# Side-chain replacements in a minibinder against YajD

The target was the putative HNH nuclease YajD from Limosilactobacillus.

Target sequence: MEVSYYAVPFFIGGYQMSVVRFCSAAGCREVIPVGQYFCKKHQYLQKEYEDKRKHWQRDNYKKMTKEQKHEYNRKVYKKRMERSAKAPHDYNRFYKTSKWVKLSRQTLQKSPVCVMCLRKGIVKKADLVDHIVPIREDWSKRLDSTNLQSLCYRCHREKTRKDHQRERKINMNS

Starting minibinder sequence: MSFEELDYEKGEYSGNFITYPMAKGESVSIDLAGPEPSVDNLAAVYRDSDGKFRPAKIEPSKKEFFLRKYLRHKAENQ

Backbone model:
């Protein structure tokens, strides 16, 4: 499971969905499955978008000499390795560990009510356990029970969105 | 319900919750607010003898007490 906001499961219409994204058309806010770039309303843009991306990448690479291709491939590989080194932990692996599964199950059993709904005066069944401070922001708190809260899927989606917005602002200010 | 009737020595911590037993198998749990606790983030849920949950309103005079209790507990367990 990926650690990004697209990696967490959620439900739409009572069915579990794996990951969603926004339509790429300017100003559109339609939610669509990952693997698509445009909603049905803007689907007519899909082929043109894909053709432009492929054309640009293919043409630039084809124009390179053998030596330029080697340098380009080396730079792409190096940049990928630098990004991997900046991801200090295997977040997907963590969520599969027995320690996490046991702790999250215990947390949900002891706290079966969505805390974000409760703060609004609404009693709603929690669906999952969420890290208050995301583990990518602070790995040391991954098993800290005071960093866990039980949420329904809707509140988890909203919290995840706010977390990503906050992270983006922090990165822009650094 | 009245938070004055709770036995504050019998609270049991679980993560960010403290749960107090009440008469007849009932209980009240106070959400002690995660990494940025404040009096505005406190919430409580009452569990009746049938296991049904409903929101409980924390008396304003007790919000600061519960916030201080949480902060002390967190400091002692780091």
């Amino acid at each position: 499971m990926e650690v990004s906001y697209y990696a967490v499961p959620f439900f739409i219409g009572g069915y579990q969905m794996s990951v969603v994204r926004f339509c790429s058309a300017a100003g559109c806010r339609e939610v669509i499955p990952v693997g698509q770039y445009f909603c049905k309303k803007h689907q007519y843009l899909q082929k043109e978008y894909e053709d432009k991306r492929k054309h640009w990448q293919r043409d630039n690479y084809k124009k390179m000499t053998k030596e330029q291709k080697h340098e380009y491939n080396r730079k792409v590989y190096k940049k990928r390795m630098e990004r991997s080194a900046k991801a200090p932990h295997d977040y997907n692996r963590f969520y599969k560990t027995s320690k996490w599964v046991k702790l999250s199950r215990q947390t949900l059993q002891k706290s079966p009510v969505c805390v974000m709904c409760l703060r609004k005066g609404i009693v709603k069944k929690a669906d999952l356990v969420d890290h208050i401070v995301p583990i990518r922001e602070d790995w040391s708190k991954r098993l800290d029970s005071t960093n866990l809260q039980s949420l329904c899927y809707r509140c988890h989606r909203e919290k995840t969105r706010k977390d990503h917005q906050r992270e983006r602002k922090i990165n822009m200010n650094s | 319900m009245s938070f004055e009737e709770l036995d504050y020595e019998k609270g049991e911590y679980s993560g960010n919750f403290i749960t107090y037993p009440m008469a007849k198998g009932e209980s009240v749990s106070i959400d002690l607010a995660g990494p940025e606790p404040s009096v505005d983030n406190l919430a409580a849920v009452y569990r009746d003898s049938d296991g049904k949950f409903r929101p409980a309103k924390i008396e304003p005079s007790k919000k600061e007490f519960f916030l201080r209790k949480y902060l002390r507990h967190k400091a002692e367990n780091q």

All structures and binding outcomes below were predicted from modelled interfaces, and none was measured.

## F53I

Introduced into the starting design, the first parent, F53I produced a predicted loss in binding. Binder F53, on strand 5, had rested against P112 and V113 in a target loop. The variant could not be placed reliably on the target, so its contacts were unknown. Isoleucine is also hydrophobic, but its branched shape may have been a poor substitute for a flat ring.

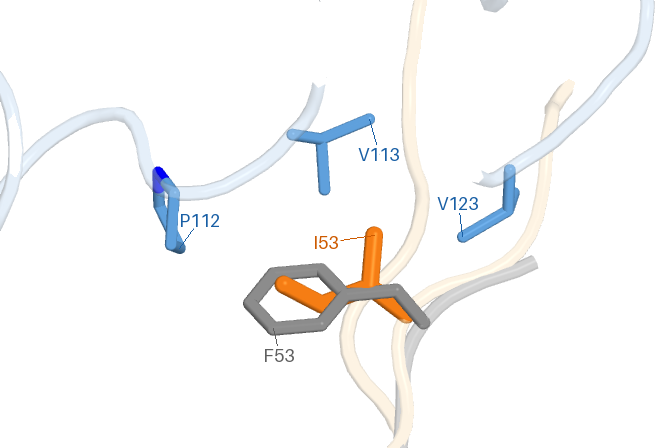
F53I laid onto the parent's pose near target P112, V113 and V123, with the old side chain gray, the new one orange and target residues blue. In every panel, a dashed line is a polar contact in that particular model; the text counts only contacts that most of the models share.

## A43Q

The A43Q variant was predicted to be less able to bind the target. Binder A43, on strand 4, had sat against the target's helical residues L118 and R119. No dependable binding arrangement emerged with glutamine, whose longer, polar side chain plausibly did not fit where a methyl group had.

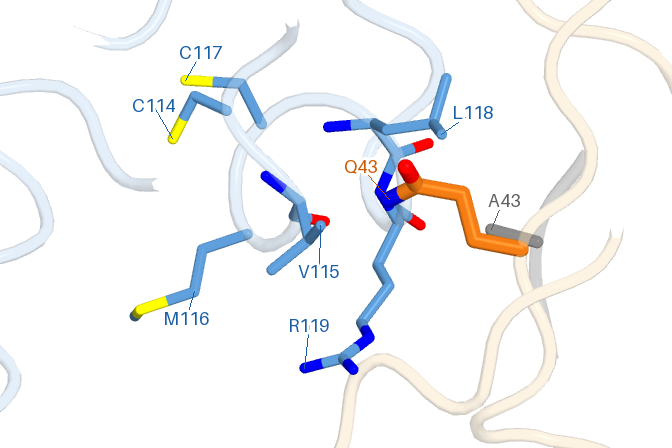
A43Q laid onto the parent's pose, with target residues C114 through R119.

## D31I+A43M

Where D31I+A43M was made, predicted affinity slipped. In the parent, D31 on binder strand 3 formed a salt bridge with target R119, while binder A43 touched target L118 and R119. The variant removed the charge and added bulk, and its position on the target was uncertain. Crowding at position 43 would agree with A43Q, but neither replacement was tested alone.

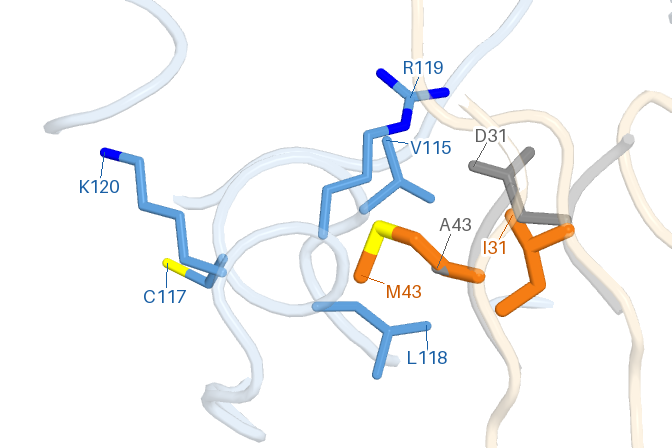
D31I+A43M laid onto the parent's pose near target V115, L118 and R119.

## F53Y

Introduced into the parent, F53Y lowered predicted binding. Tyrosine retained the ring that had met target P112 and V113 and added only a hydroxyl, yet no trustworthy model of the complex resulted. Together with F53I, this suggested that the patch was sensitive to both shape and polarity.

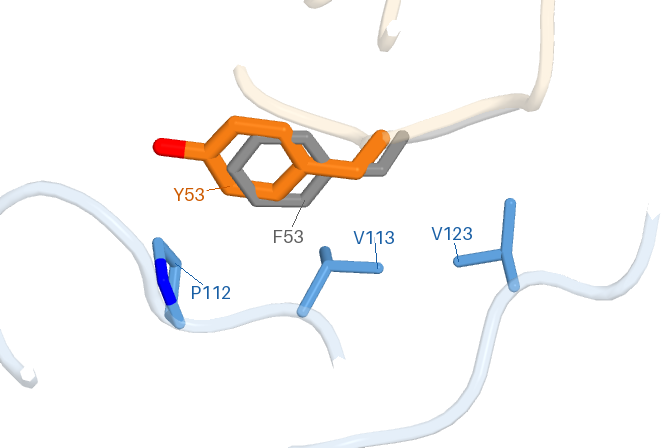
F53Y laid onto the parent's pose beside target P112, V113 and V123.

## S14Q+A33D

The S14Q+A33D variant was expected to bind less well than the parent. Binder S14, on strand 1, had only grazed target K110, and binder loop residue A33 had only grazed target R119. Although an aspartate near an arginine offered a possible charge pair, the variant had no well-defined placement. The marginal original contacts did not explain the loss.

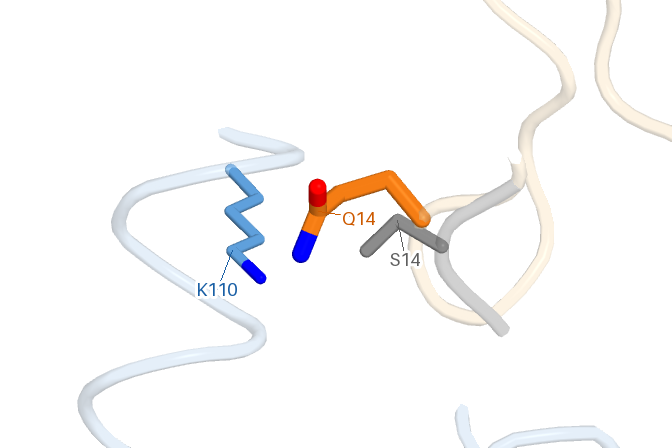
S14Q, from S14Q+A33D, laid onto the parent's pose near target K110.

## Y70E

Where Y70E was made, the binder's computed affinity fell. Y70, on binder helix 1, had made only glancing contact with target T146, and the variant's contacts could not be assigned with confidence. So small a contact did not account for the result, though a charge in place of an aromatic ring might have disturbed the binder itself.

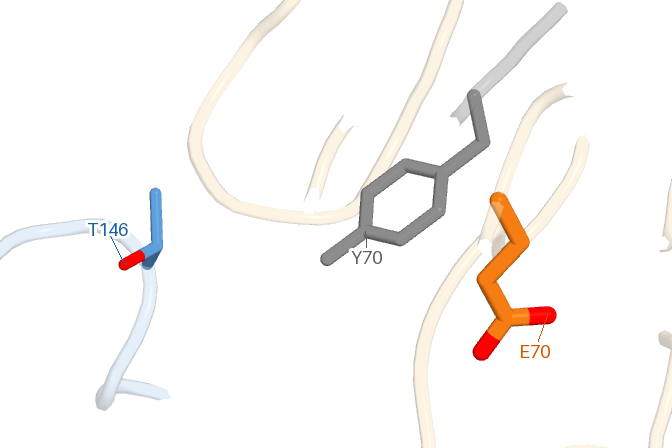
Y70E with target T146.

## A44T+F53L

Introduced into the parent, A44T+F53L produced a loss in modelled binding. Binder A44, on strand 4, had scarcely reached target L118, whereas binder F53 had lain against target P112 and V113. The bound arrangement was again unresolved. Loss of the ring was a plausible cause given F53I, but a contribution from the threonine could not be excluded.

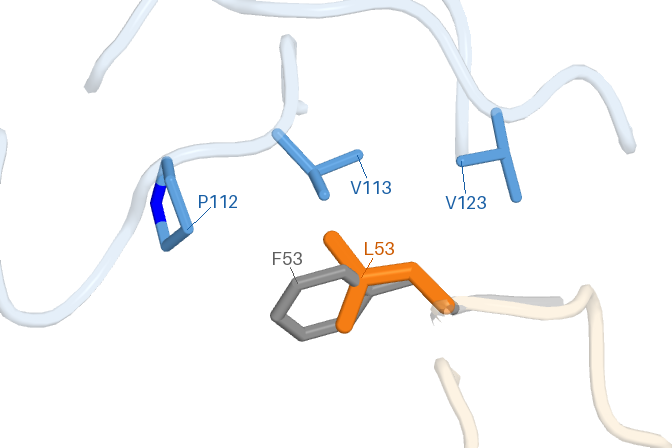
F53L, from A44T+F53L, laid onto the parent's pose near target P112, V113 and V123.

## A44R+V45L

The A44R+V45L variant was predicted to bind more weakly. On binder strand 4, V45 had packed against target L118, which binder A44 only brushed. Both side chains grew, one gained a charge, and the variant could not be positioned with confidence. Leucine also favors strands less than valine does, but the effects of the two replacements could not be separated.

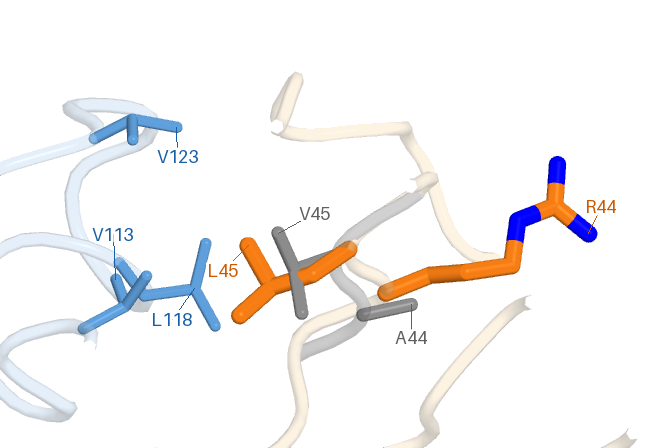
A44R+V45L laid onto the parent's pose near target V113, L118 and V123.

## D31H

Where D31H was made, predicted affinity climbed, and the variant became the parent. Binder position 31 gave up its salt bridge with target R119, and the histidine instead lay against target V115. Binder F17 gained packing against target K110, and binder A33 against target V115 and R119. Hydrogen bonds were lost between binder N16 and the backbone of target T146, and between the backbone of binder N41 and target R119. Closer packing along the target helix apparently outweighed these polar interactions, which often contribute little when exposed to water.

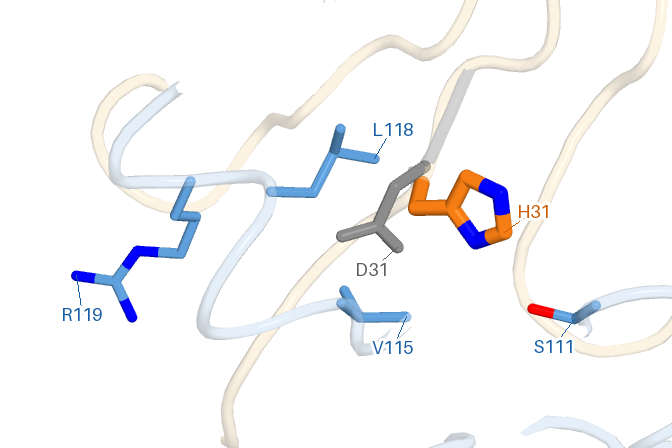
D31H with target S111, V115, L118 and R119.

## A33S+D40E

Introduced into the new parent, A33S+D40E produced a predicted gain in binding, and both loop replacements were carried forward. Binder S33 kept the alanine's contact with target V115 and exchanged packing against target R119 for a hydrogen bond to it. Binder E40, like the aspartate before it, hardly touched that arginine. The hydrogen bond was the visible change, although the gain could be assigned only to the pair.

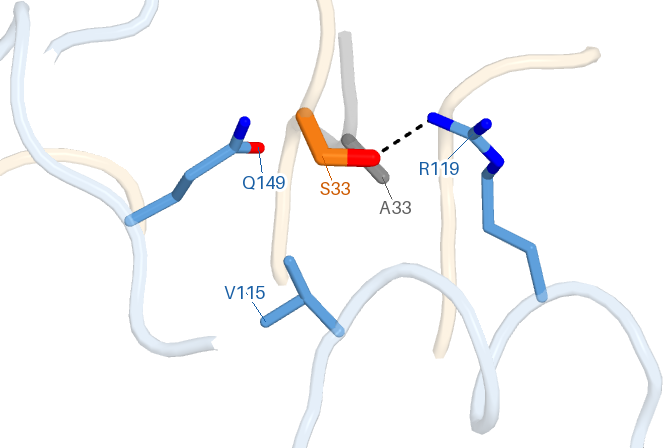
A33S, from A33S+D40E, with target V115, R119 and Q149.

## F17Q+S33V

The F17Q+S33V variant was predicted to be better able to bind, and it became the parent. On binder strand 2, F17 had packed against target K110 and S111, whereas Q17 formed a hydrogen bond to the backbone of that lysine. Binder V33 lost the serine's hydrogen bond but packed against both target V115 and R119. Elsewhere, binder H31 gained contact with target L118, and binder N16 lost a hydrogen bond to the backbone of target L148. An amide suits accessible backbone, and valine suits a nonpolar neighbor and an arginine's aliphatic stem, so either replacement could have helped.

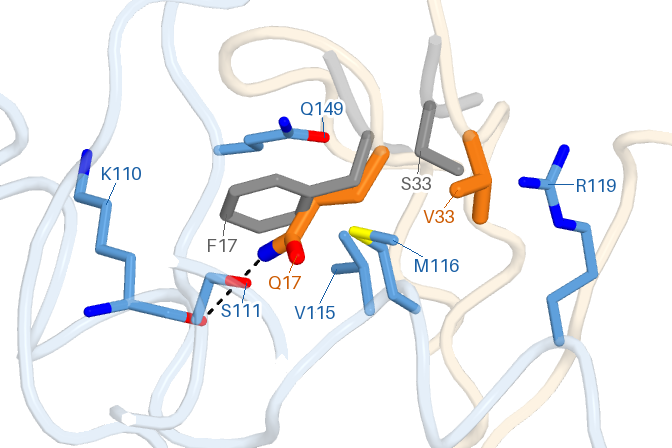
F17Q+S33V with target K110, S111, V115, M116 and R119.

## A44Y

Where A44Y was made, modelled affinity slipped. The alanine's faint contact with target L118 gave way to a tyrosine with no consistent target partner. Binder Q17 gained a hydrogen bond and packing with target S111, and binder V33 reached target L118. However, binder H31 lost target V115, and binder P35 lost target I132. The large ring therefore seemed to act indirectly, by altering how the binder sat.

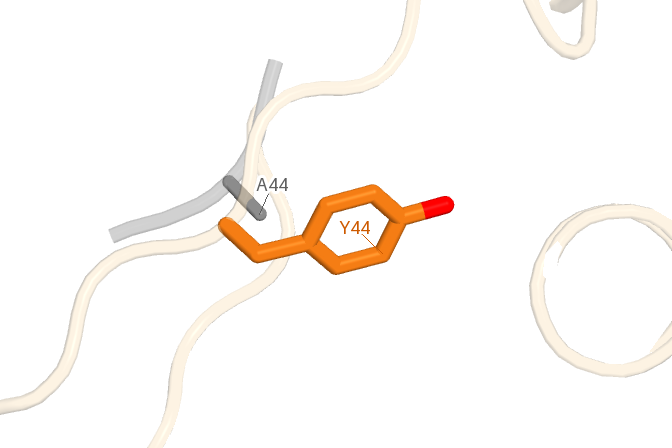
A44Y, with no target residue close enough to be drawn.

## V33E

Introduced into the parent, V33E produced a large loss in predicted binding. The glutamate formed a salt bridge with target R119, but the valine's packing against target V115 and R119 disappeared. The charge pair probably could not repay both the lost packing and the cost of drawing a carboxylate out of water beside a nonpolar surface. The earlier S14Q+A33D result was compatible with this reading.

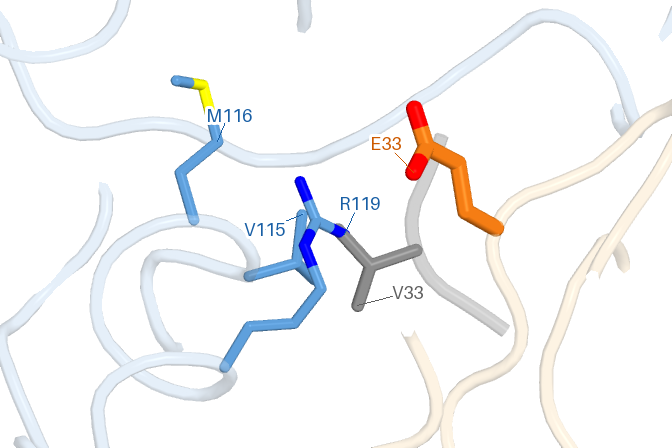
V33E with target V115, M116 and R119.

## A44G+R54H

The A44G+R54H variant was expected to be far less able to bind. Binder G44 made no persistent target contact, and H54 on binder strand 5 only skimmed target V123, as the arginine had. Binder Q17 gained a hydrogen bond to target S111, and binder V33 gained contact with target L118. As with A44Y, binder H31 and P35 lost their packing against target V115 and I132, respectively. Glycine may have loosened the strand, but removal of the arginine could also have mattered.

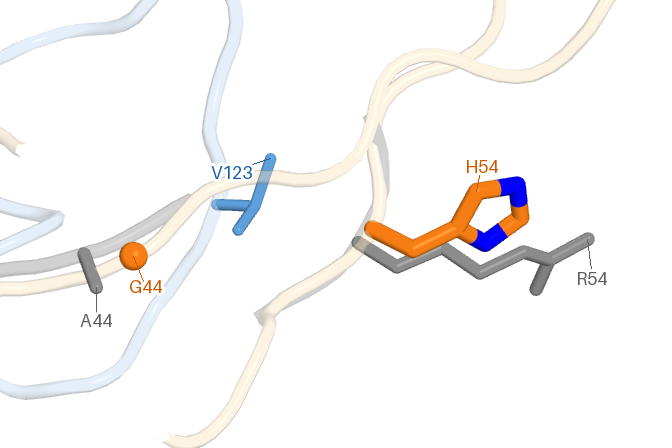
A44G+R54H with target V123.

## P35A

Where P35A was made, computed affinity rose, and the replacement was retained in the parent. Binder loop residue P35 had packed against target I132, which the alanine only just reached. This reduced contact did not explain the gain. Release of proline's backbone constraint may have let the loop settle more favorably.

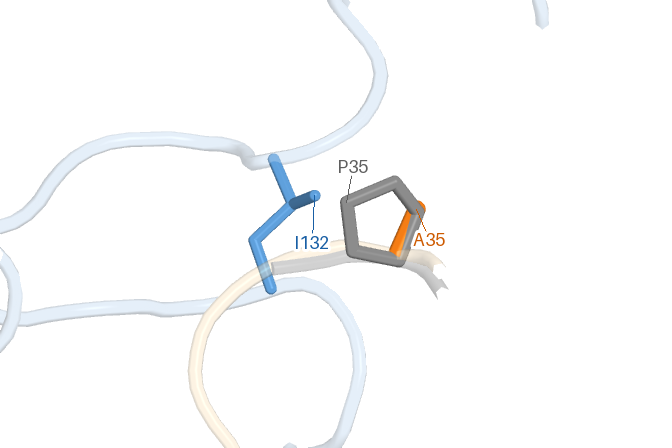
P35A with target I132.

## P55A

Introduced into the parent, P55A produced essentially no net change in predicted binding and was not carried forward. P55, on binder strand 5, had contacted target V123. With alanine, the binder shifted on the target and this position met target G121 instead. One small packing contact apparently compensated for the other.

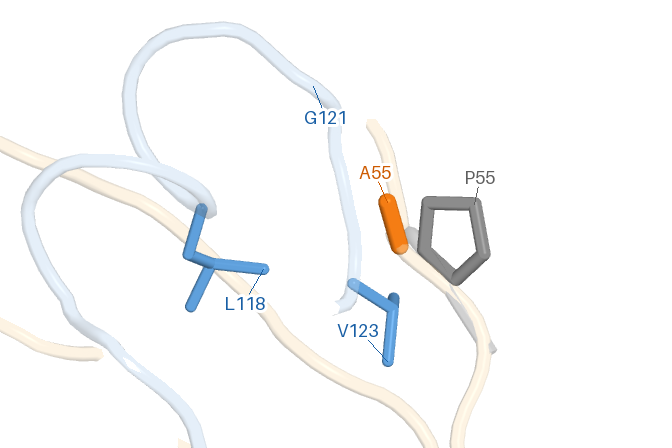
P55A with target L118, G121 and V123.

## N41W

The N41W variant was predicted to bind less well than the parent. Binder loop residue N41 had formed a hydrogen bond with target R119, and tryptophan packed against the same residue instead. Aromatic rings often pair well with arginine, but here the small polar side chain appeared to be the better partner.

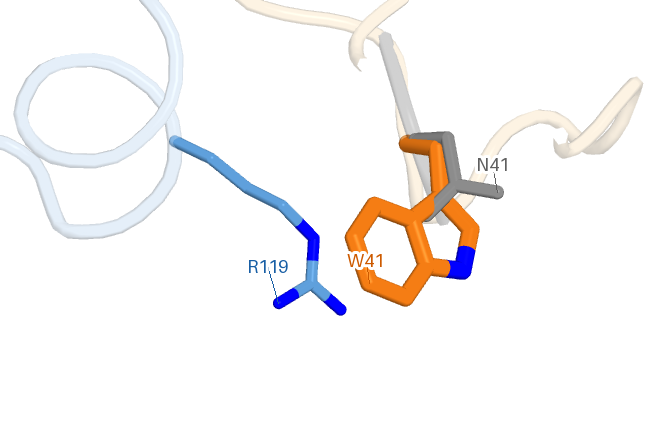
N41W with target R119.

## Y70L

Where Y70L was made, predicted affinity climbed, and the replacement was kept. Neither tyrosine nor leucine at this site on binder helix 1 held a stable target contact. Elsewhere, binder N16 gained a hydrogen bond to the backbone of target L148, the backbone of binder G34 bonded to target Q149, and binder P55 met target G121, while binder H31 lost target L118. The effect was presumably indirect. Leucine favors helices and, unlike the glutamate tried in the starting design, may have preserved nonpolar packing within the binder.

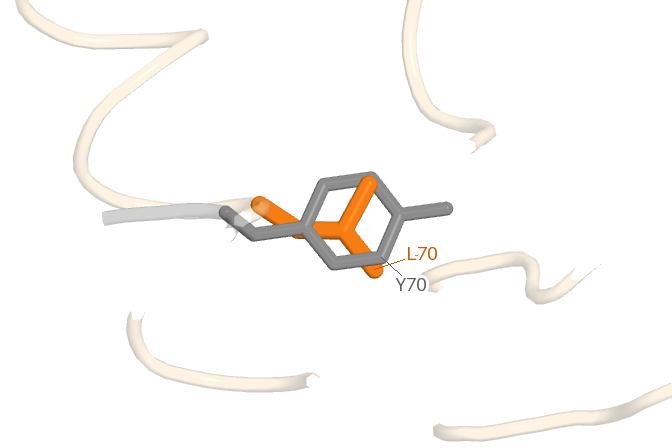
Y70L, with no target residue near enough to be shown.

## F17Q+D31H+A33V+P35A+D40E+Y70L

The best design overall combined these replacements. It was predicted to bind far better than the starting design, and its interface was modelled with confidence.

Final sequence: MSFEELDYEKGEYSGNQITYPMAKGESVSIHLVGAEPSVENLAAVYRDSDGKFRPAKIEPSKKEFFLRKLLRHKAENQ

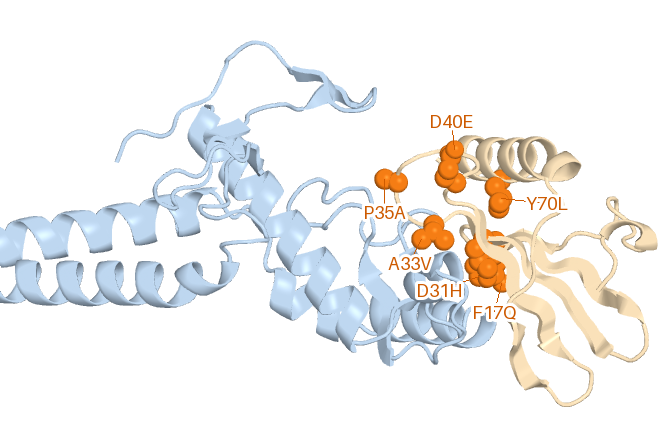
The whole final complex, with the target pale blue, the binder pale orange and side chains that differ from the start as orange spheres.

## What the predictions favored

The predictions favored compact packing around target V115, M116, L118 and R119, supplied by binder H31, V33, a small A43 and V45. Beside this patch, phenylalanine was preferred at binder position 53 against target P112 and V113. Binder P55 covered target G121 and V123, although alanine served about as well.

Neutral hydrogen-bonding groups completed the modelled interface. Binder Q17 reached the backbone of target K110, binder N16 the backbone of target T146 and L148, binder N41 target R119, and the backbone of binder G34 target Q149. Binder K74 also lay against target T146. Alanine at binder position 35 and leucine at 70 were favored despite little or no direct contact.

The predictions disfavored an acidic residue at binder position 31 or 33, even when it formed a salt bridge with target R119. They also disfavored tryptophan at 41, longer side chains at 43, glutamate at 70 and every replacement tried at 53. All variants that altered binder A44 were predicted to bind worse, although only A44Y isolated that position.